# Tuning a nanobody against an excisionase family domain

A phenylalanine, the only one in the target's sequence, sits in a helix beside a methionine, offering a binder a flat, oily surface to lean on. The target is an excisionase family DNA binding domain-containing protein from Coriobacteriales, possibly just one domain of it, and the binder is a nanobody. Every structure and binding outcome here comes from computation, and none has been checked by experiment.

Target sequence: MDDTSTEHLLLTTRQAARYIGIGDEKVRELTEQKHNPLPVIYLPNARYPYYTKELIDKYFMSLAVPKIGEKNG

Starting nanobody: QVQLQESGGGLVQAGGSLRLSCAASGSKFSSAFTGWYRQAPGKEREFVAGIYIRGRAVYADSVKGRFTISRDNAKNTVYLQMNSLKPEDTAVYYCAVIEIGYDSFSGTLVGIKGYWGQGTQVTVSS

In silico complex, binder last:
Amino acid sequence: MDDTSTEHLLLTTRQAARYIGIGDEKVRELTEQKHNPLPVIYLPNARYPYYTKELIDKYFMSLAVPKIGEKNG
Amino acid sequence: QVQLQESGGGLVQAGGSLRLSCAASGSKFSSAFTGWYRQAPGKEREFVAGIYIRGRAVYADSVKGRFTISRDNAKNTVYLQMNSLKPEDTAVYYCAVIEIGYDSFSGTLVGIKGYWGQGTQVTVSS
Repeated sequence: MDDTSTEHLLLTTRQAARYIGIGDEKVRELTEQKHNPLPVIYLPNARYPYYTKELIDKYFMSLAVPKIGEKNG
Repeated sequence: QVQLQESGGGLVQAGGSLRLSCAASGSKFSSAFTGWYRQAPGKEREFVAGIYIRGRAVYADSVKGRFTISRDNAKNTVYLQMNSLKPEDTAVYYCAVIEIGYDSFSGTLVGIKGYWGQGTQVTVSS
């Protein structure tokens, strides 16, 4: 099962890093940060977090807020 | 420091096409995600399309099949090809670039830095 078969496919930290195009440690840092952490899923008895493409996409889609629109109409 | 320049907006008839460009300038361009957003008068800003550094694209449902986002890393430029334009696509289109920090030595740096352009107007007449 590849990580593209469903919108709810769970990704490990390494798979999430590959999806975004950054290092594993950066994904961990985003997940563990106090402000605006990357959302995760913890399964029962799991020692490590899981991600979904939807959670990752929504996270990055929400981070970019244009600054130039001081007066947005 | 990254600066963004949008271009390619204008007035076009419904059914027409436009190609927006977002050129980034700066010493190093290492964005994790680049996105196009739009805001019409009286409406909230909404996501249009985005592209990860390795080329994977994400689209809002309202533009799937009509818009294509692409990236030219050699030119530090992201493009939005907009086909089959509708009056509902009328908005100011903004480009945004997201960087993720590299400084793991401090343990306190979670460097999400957003850089935004000034916007380009797209007007689609019926």

Residues are numbered sequentially along each chain, not by an antibody scheme. In the starting model, the nanobody's CDR1 meets that phenylalanine, target F60. CDR2 lies against target Y19 to G21 and D57, CDR3 reaches toward target K26, L30 and L63, and the framework covers target M61 and A64 to K67.

Each variant makes its changes to the incumbent, the best nanobody so far, and is compared with it.

## 1. Y52D

Y52D, in CDR2, is predicted to weaken binding. The tyrosine nestles among target Y19, I20, I56, D57 and F60 and hydrogen bonds to D57. With aspartate, the nanobody cannot be placed reliably on the target. The likely trouble is that a short acid leaves a largely hydrophobic space unfilled while bringing negative charge toward target D57. The starting design remains the incumbent.

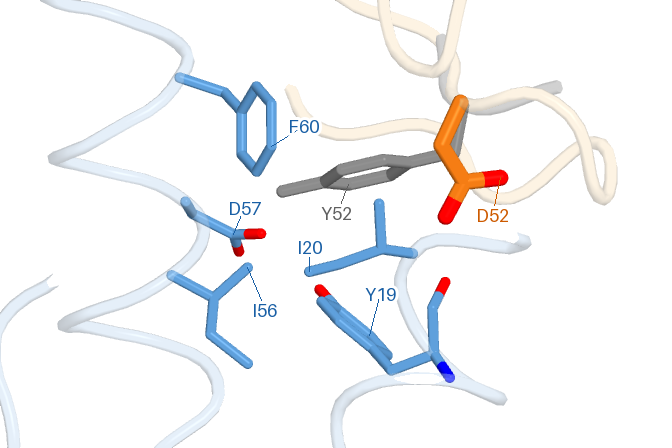
Y52D laid onto the earlier pose beside target Y19, I20, I56, D57 and F60, with the old side chain gray, the new one orange and target residues blue. In every panel, a dashed line is a polar contact in that particular model; some don't hold up in repeat predictions, and the text doesn't count them.

## 2. Y102D

Y102D, in CDR3, is predicted to strengthen binding, and it becomes the incumbent. Both the tyrosine and the aspartate only graze target K26, so the contacts do not explain the gain. An acid near a lysine may supply some attraction, although no salt bridge appears in this model.

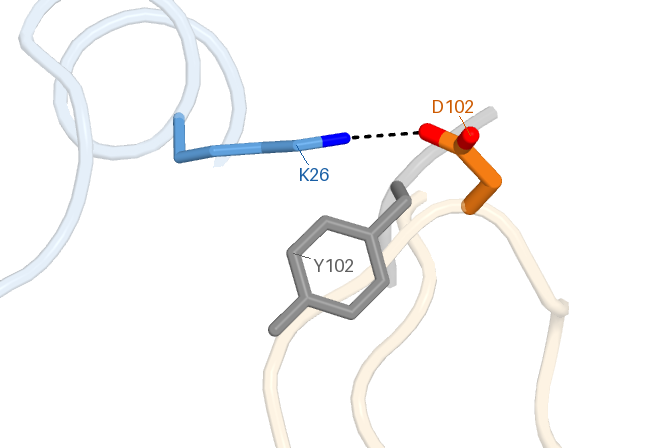
Y102D with target K26.

## 3. G107R

With G107R, predicted binding is essentially unchanged. Neither glycine nor arginine makes lasting contact with the target from this CDR3 position, so the added bulk and charge seem to have nothing to act on. G107 stays.

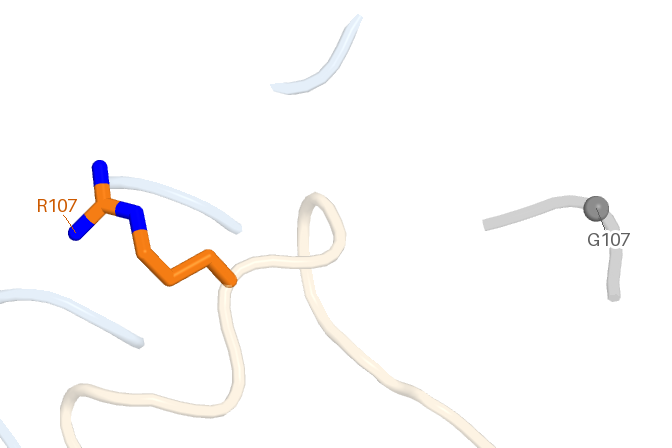
G107R, with the old binder laid onto the new pose and no target residue close enough to draw.

## 4. Y52K+R56Y

The CDR2 pair Y52K+R56Y is predicted to weaken binding sharply. In the incumbent, Y52 fills its niche beside target I20 and F60, while R56 rests on target Y19 and hydrogen bonds to its backbone. The variant has no dependable pose.

Lysine might look like a good partner for target D57, but a flexible, charged chain is a poor substitute for a ring among hydrophobic neighbors. That is a plausible cause, though the two changes cannot be separated. Neither is kept.

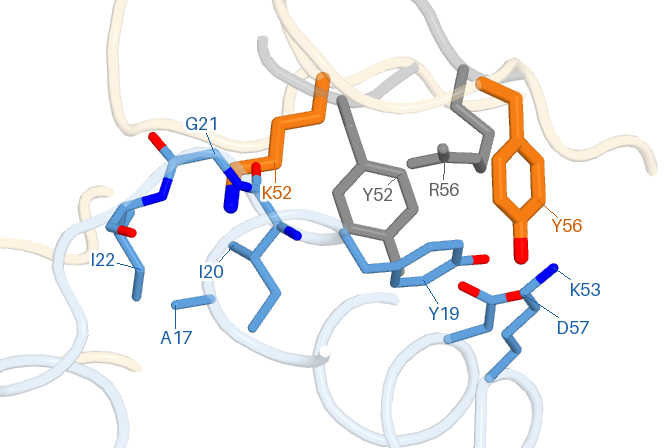
Y52K+R56Y laid onto the earlier pose, with target residues including Y19, I20, K53 and D57.

## 5. R54G

Trimming a CDR2 arginine with R54G is predicted to strengthen binding. R54 lies against target G21, and in the starting model it also sits near the like charge of target R18. G54 instead forms a backbone-to-backbone hydrogen bond with target I20. Elsewhere, Y52 gains a hydrogen bond to the backbone of target D57, and I112 picks up target Y59.

Glycine probably lets the loop settle closer, and it may relieve some repulsion too. This is the new incumbent.

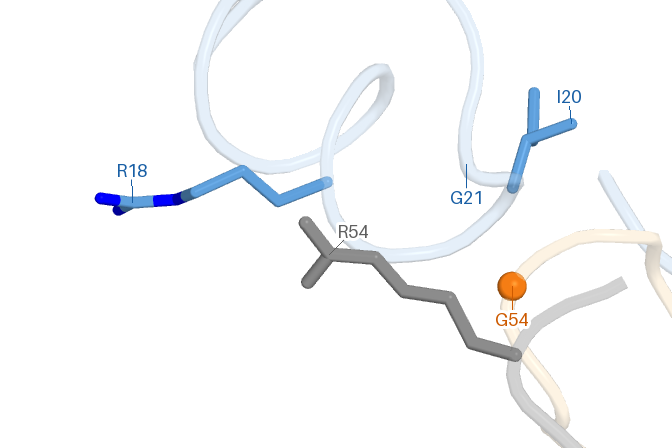
R54G with target R18, I20 and G21.

## 6. F33Y

F33Y adds a hydroxyl in CDR1 and is predicted to weaken binding. The phenylalanine lies on target F60 and M61. Tyrosine keeps F60 but trades M61 for A64, and I112 loses touch with target Y59. The hydroxyl finds no hydrogen bond on the target, and making room for it may shift the ring off the methionine. The incumbent holds.

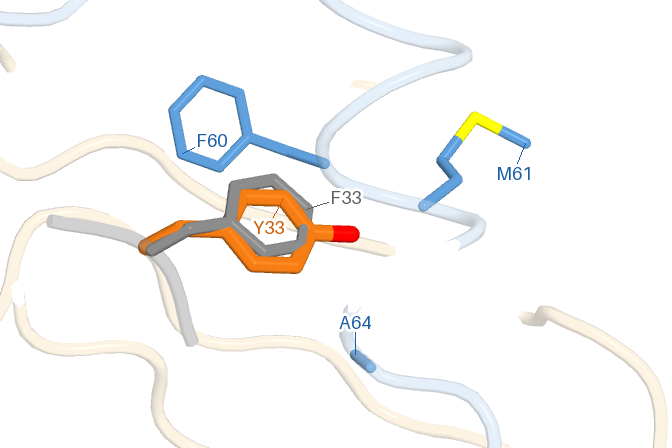
F33Y with target F60, M61 and A64.

## 7. F33L

Predicted binding also weakens with F33L. Leucine reaches target F60 but not M61. Nanobody V58 picks up M61 and the G101 backbone bonds to target K26, but I98 leaves target F60, I112 leaves target Y59, and Y52 loses its bond to the backbone of target D57.

Both replacements at position 33 give up the methionine, which suggests that phenylalanine has the shape to span target F60 and M61 together. F33 stays.

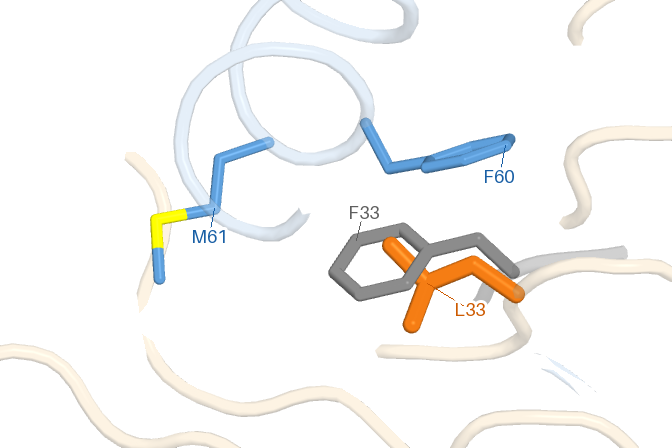
F33L with target F60 and M61.

## 8. Y52W+R56S+G107S

Together, Y52W+R56S+G107S are predicted to weaken binding severely. The incumbent's Y52 now hydrogen bonds to the backbone of target I56 and D57 as well as the D57 side chain. R56 lies on target Y19 near the like charge of target K53, and G107 stays clear of the target. No trustworthy pose emerges for the variant.

Tryptophan is aromatic, but it is bulkier than tyrosine and lacks the hydroxyl, so it may not fit. With three changes at once, that is only a suspicion. All are dropped.

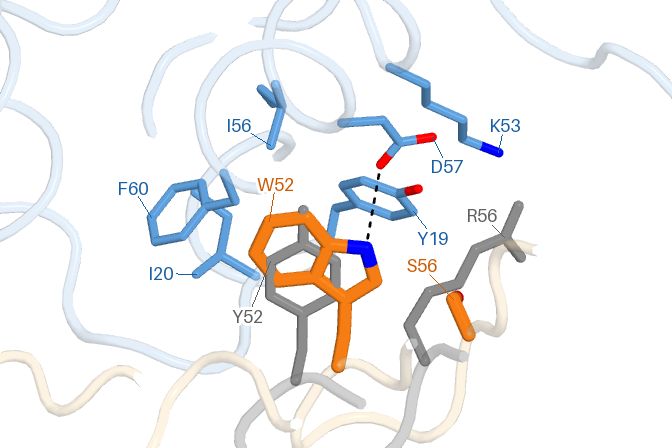
The Y52W and R56S changes with target Y19, I20, K53, I56, D57 and F60.

## 9. R56N

R56N is predicted to strengthen binding and takes over as incumbent. Like the arginine, asparagine rests on target Y19. It also hydrogen bonds to that residue's backbone, as arginine does in an earlier model, but without placing a positive charge near target K53. A neutral amide plausibly offers the useful interaction without the repulsion.

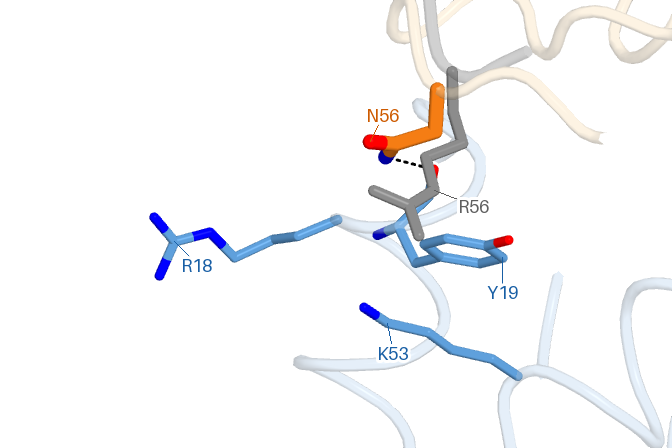
R56N with target R18, Y19 and K53.

## 10. L109M

L109M, in CDR3, leaves predicted binding about where it was. Leucine only brushes target Q33 and H35, and methionine makes no persistent contact. I98 also slips off target F60, at no evident cost. Exchanging similar hydrophobic side chains at the rim seems to matter little, and the change is not kept.

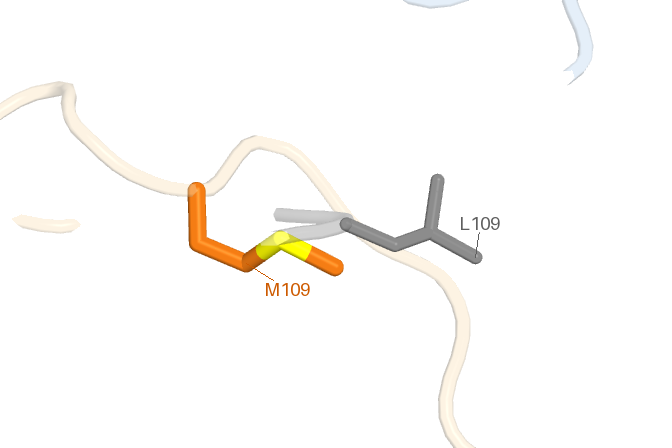
L109M, with the old binder laid onto the new pose and no target residue within drawing range.

## 11. L109Y

L109Y makes no appreciable difference to predicted binding either. Tyrosine does settle against target H35, which leucine merely skims, but an extra contact at the edge of a site need not improve the interface as a whole. The incumbent keeps L109.

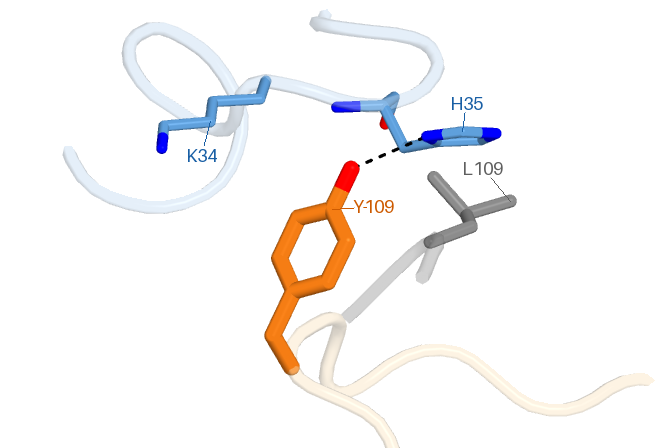
L109Y with target K34 and H35, the old binder laid onto the new pose.

## 12. V58F+T108S

The combination V58F+T108S is predicted to strengthen binding. In CDR2, V58 touches target D57, while the larger F58 covers both D57 and M61. In CDR3, neither threonine nor serine at 108 holds a contact, and elsewhere A96 loses its contact with target A64.

An aromatic ring on a methionine is a favorable pairing, making F58 the likelier contributor, but no variant tests it alone. Both changes go forward.

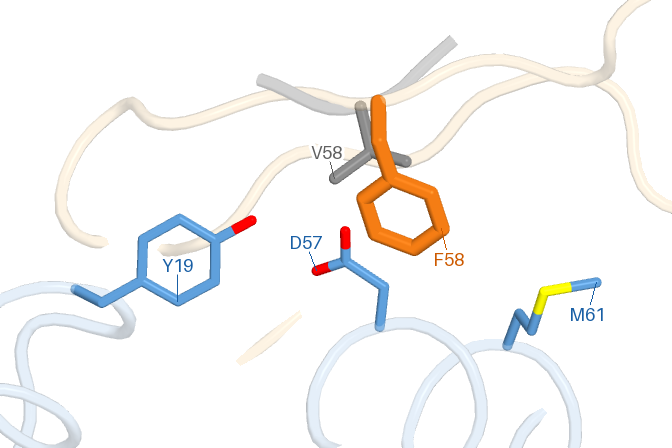
The V58F change with target Y19, D57 and M61.

## 13. Y52V

Y52V is predicted to weaken binding drastically. The tyrosine's packing against target Y19, I20, I56, D57 and F60, along with its hydrogen bonds, gives way to a model with no reliable pose. Valine carries no charge and is the only change, so hydrophobic character alone is apparently insufficient. All the variants at 52 are consistent with a niche that needs tyrosine's particular size and hydroxyl. Y52 remains.

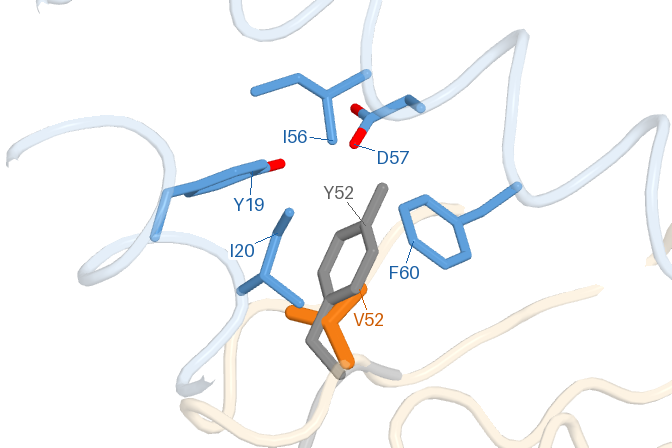
Y52V laid onto the earlier pose, with target Y19, I20, I56, D57 and F60.

## 14. I53L+I100W+G101D

For I53L+I100W+G101D, the prediction is weaker binding. In CDR2, I53 lies on target G21, whereas L53 makes a backbone hydrogen bond with target I20. In CDR3, I100 touches target L30 and F60, and tryptophan extends that reach to I22 and K26. D101 loses glycine's faint contact with target K26, and V110 comes off target L30.

The added contacts do not translate into a gain. The larger ring or the loss of a flexible glycine may distort CDR3, but the cause is unresolved. The incumbent stands.

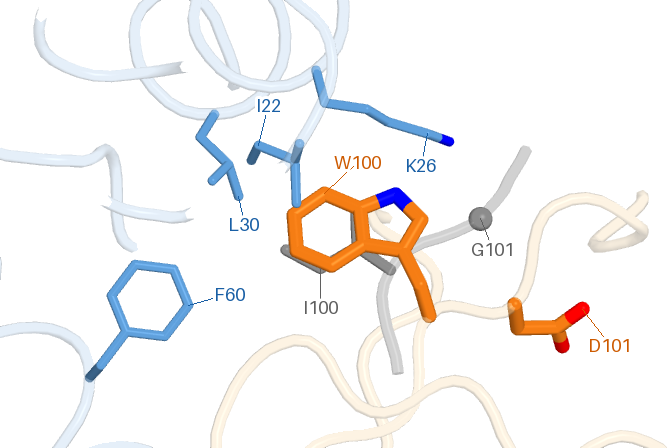
The I100W and G101D changes with target I22, K26, L30 and F60.

## 15. D103S+L109K+G114A

Three CDR3 changes, D103S+L109K+G114A, are predicted to strengthen binding. D103 has no stable contact, while S103 hydrogen bonds to target E29. L109, by now resting on that glutamate, gives way to a lysine lying on target H35. A114 reaches target A64, which glycine does not.

The rest of the loop engages too: I100 packs against target K26, the G101 backbone bonds to that lysine, and S108 pairs backbone to backbone with target K34. Framework W116 loses target P66. Serine should suit a neighboring glutamate better than aspartate does, and alanine adds a little hydrophobic surface, but the credit belongs to the set. It becomes the incumbent.

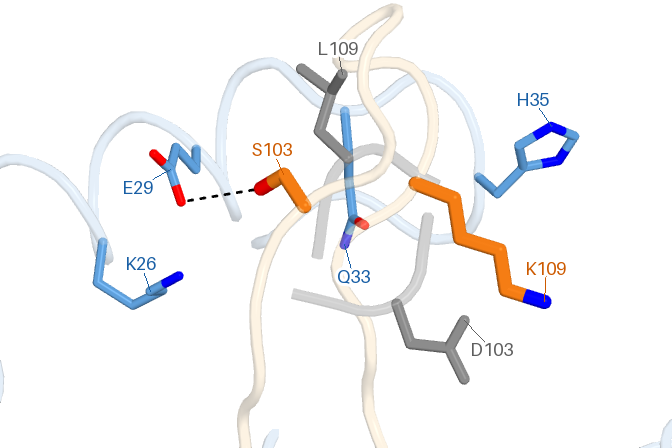
The L109K and D103S changes with target K26, E29, Q33 and H35, the old binder laid onto the new pose.

## 16. G107R

Tried on this incumbent, G107R again has little effect on predicted binding. Glycine now skims target Q33, but arginine finds no lasting partner. Even with its neighbors engaged, the position seems to offer a long side chain nothing, and glycine is retained.

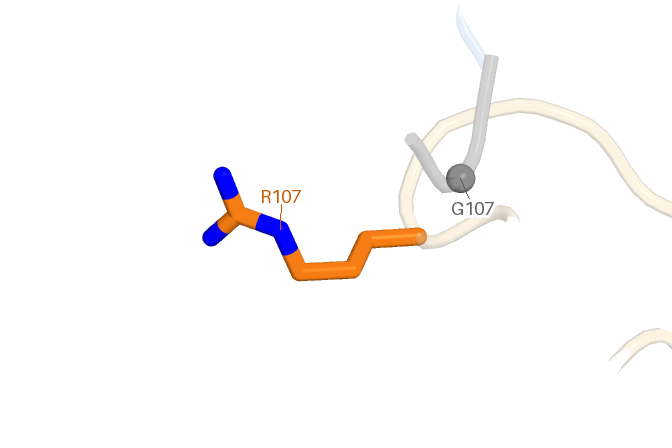
G107R, with no target residue near enough to be shown.

## 17. S31I+A32V+G111E

Predicted binding holds roughly level with S31I+A32V+G111E. In CDR1, V32 presses on target I22 and F60, which alanine only brushes. Positions 31 and 111 stay out of steady contact before and after.

In CDR3, I100 gains target L30 and D102 forms a salt bridge with target K26, while G101 loses its bond to that lysine and S108 lets go of target K34. The gains and losses may simply cancel. None of the changes is adopted.

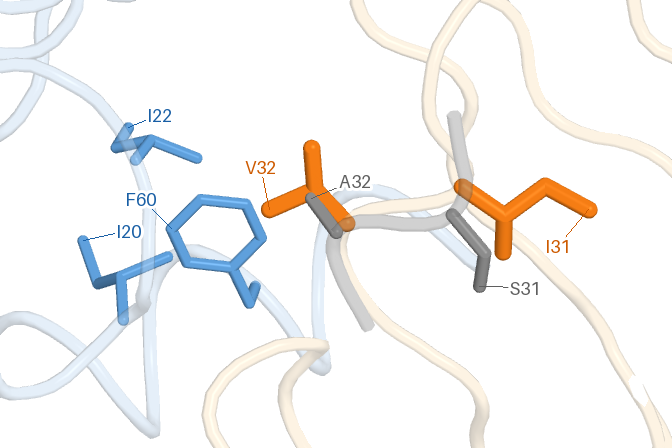
The A32V and S31I changes with target I20, I22 and F60.

## 18. G101R+G107S+S108N

G101R+G107S+S108N comes out about even with the incumbent in predicted binding. R101 only grazes target K26, where glycine makes a backbone hydrogen bond, and S107 loses a faint touch on target Q33. N108 gives up serine's packing on target K34 and its backbone bonds with K34 and H35. K109 also leaves target H35, and V110 no longer packs on target Q33.

The contacts do not explain why so much can go at so little cost, though this edge of the interface may contribute only modestly. The incumbent is unchanged.

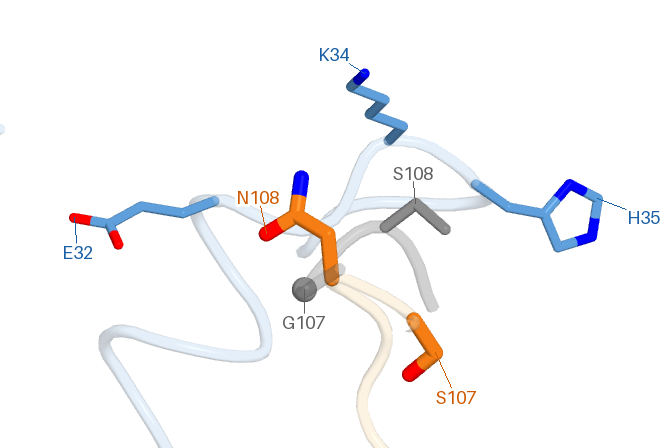
The S108N and G107S changes with target E32, K34 and H35.

## 19. A57T+S104A

A57T+S104A is predicted to leave binding much the same. Neither nanobody position, 57 in CDR2 or 104 in CDR3, holds a contact before or after. The bond from S103 to target E29 disappears, suggesting that it is not essential. Neither change is kept.

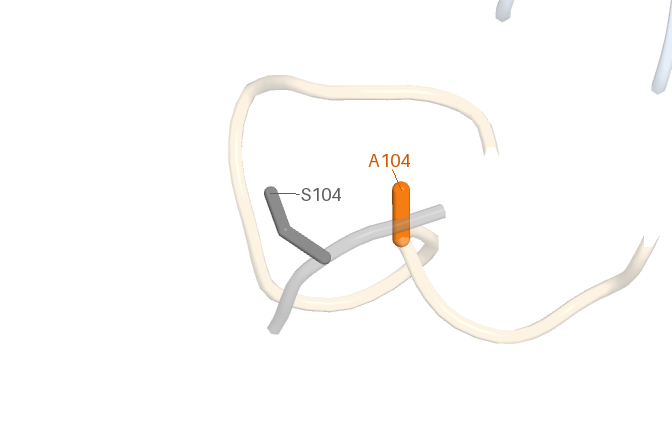
The S104A change, with no target residue close enough to draw.

## What this target wants

The best design is variant 15, which carries R54G+R56N+V58F+Y102D+D103S+T108S+L109K+G114A relative to the start. Its interface is modelled with confidence, and it is predicted to bind far more strongly than the starting nanobody.

Final nanobody: QVQLQESGGGLVQAGGSLRLSCAASGSKFSSAFTGWYRQAPGKEREFVAGIYIGGNAFYADSVKGRFTISRDNAKNTVYLQMNSLKPEDTAVYYCAVIEIGDSSFSGSKVGIKAYWGQGTQVTVSS

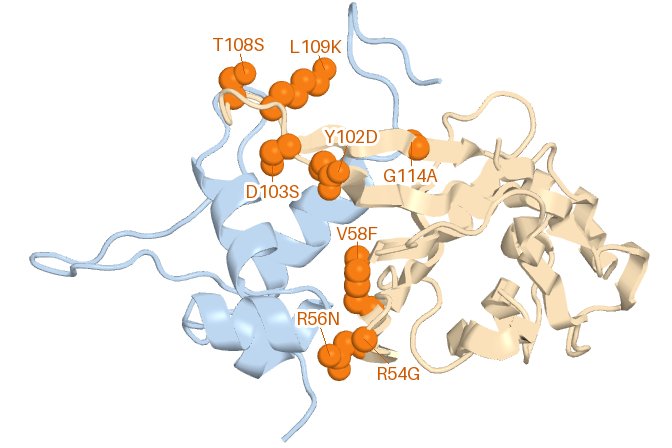
The whole final complex, with the target pale blue, the binder pale orange and side chains that differ from the start as orange spheres.

Above all, the predictions favor tyrosine at nanobody position 52, packed among target Y19, I20, I56, D57 and F60 and hydrogen bonded to I56 and D57. Next comes phenylalanine at 33, spanning target F60 and M61. Nanobody F47 and F58 also cover that methionine, and Y37 bonds to its backbone. I98, I100, I112, A114 and W116 supply hydrophobic packing across target L30, F60 and L63 to V65.

Near target Y19 and I20, the models prefer small, neutral residues that bond to the target's backbone: glycine at 54 and asparagine at 56. In CDR3 they favor aspartate over tyrosine at 102, near target K26, and S103, K109 and A114 as a group. Rim positions such as 107 and 109 appear tolerant.

The predictions argue against replacing Y52 or F33, and against arginine at 54 or 56, near the positive charges of target R18 and K53. They also give no reason to add bulk just to collect more contacts.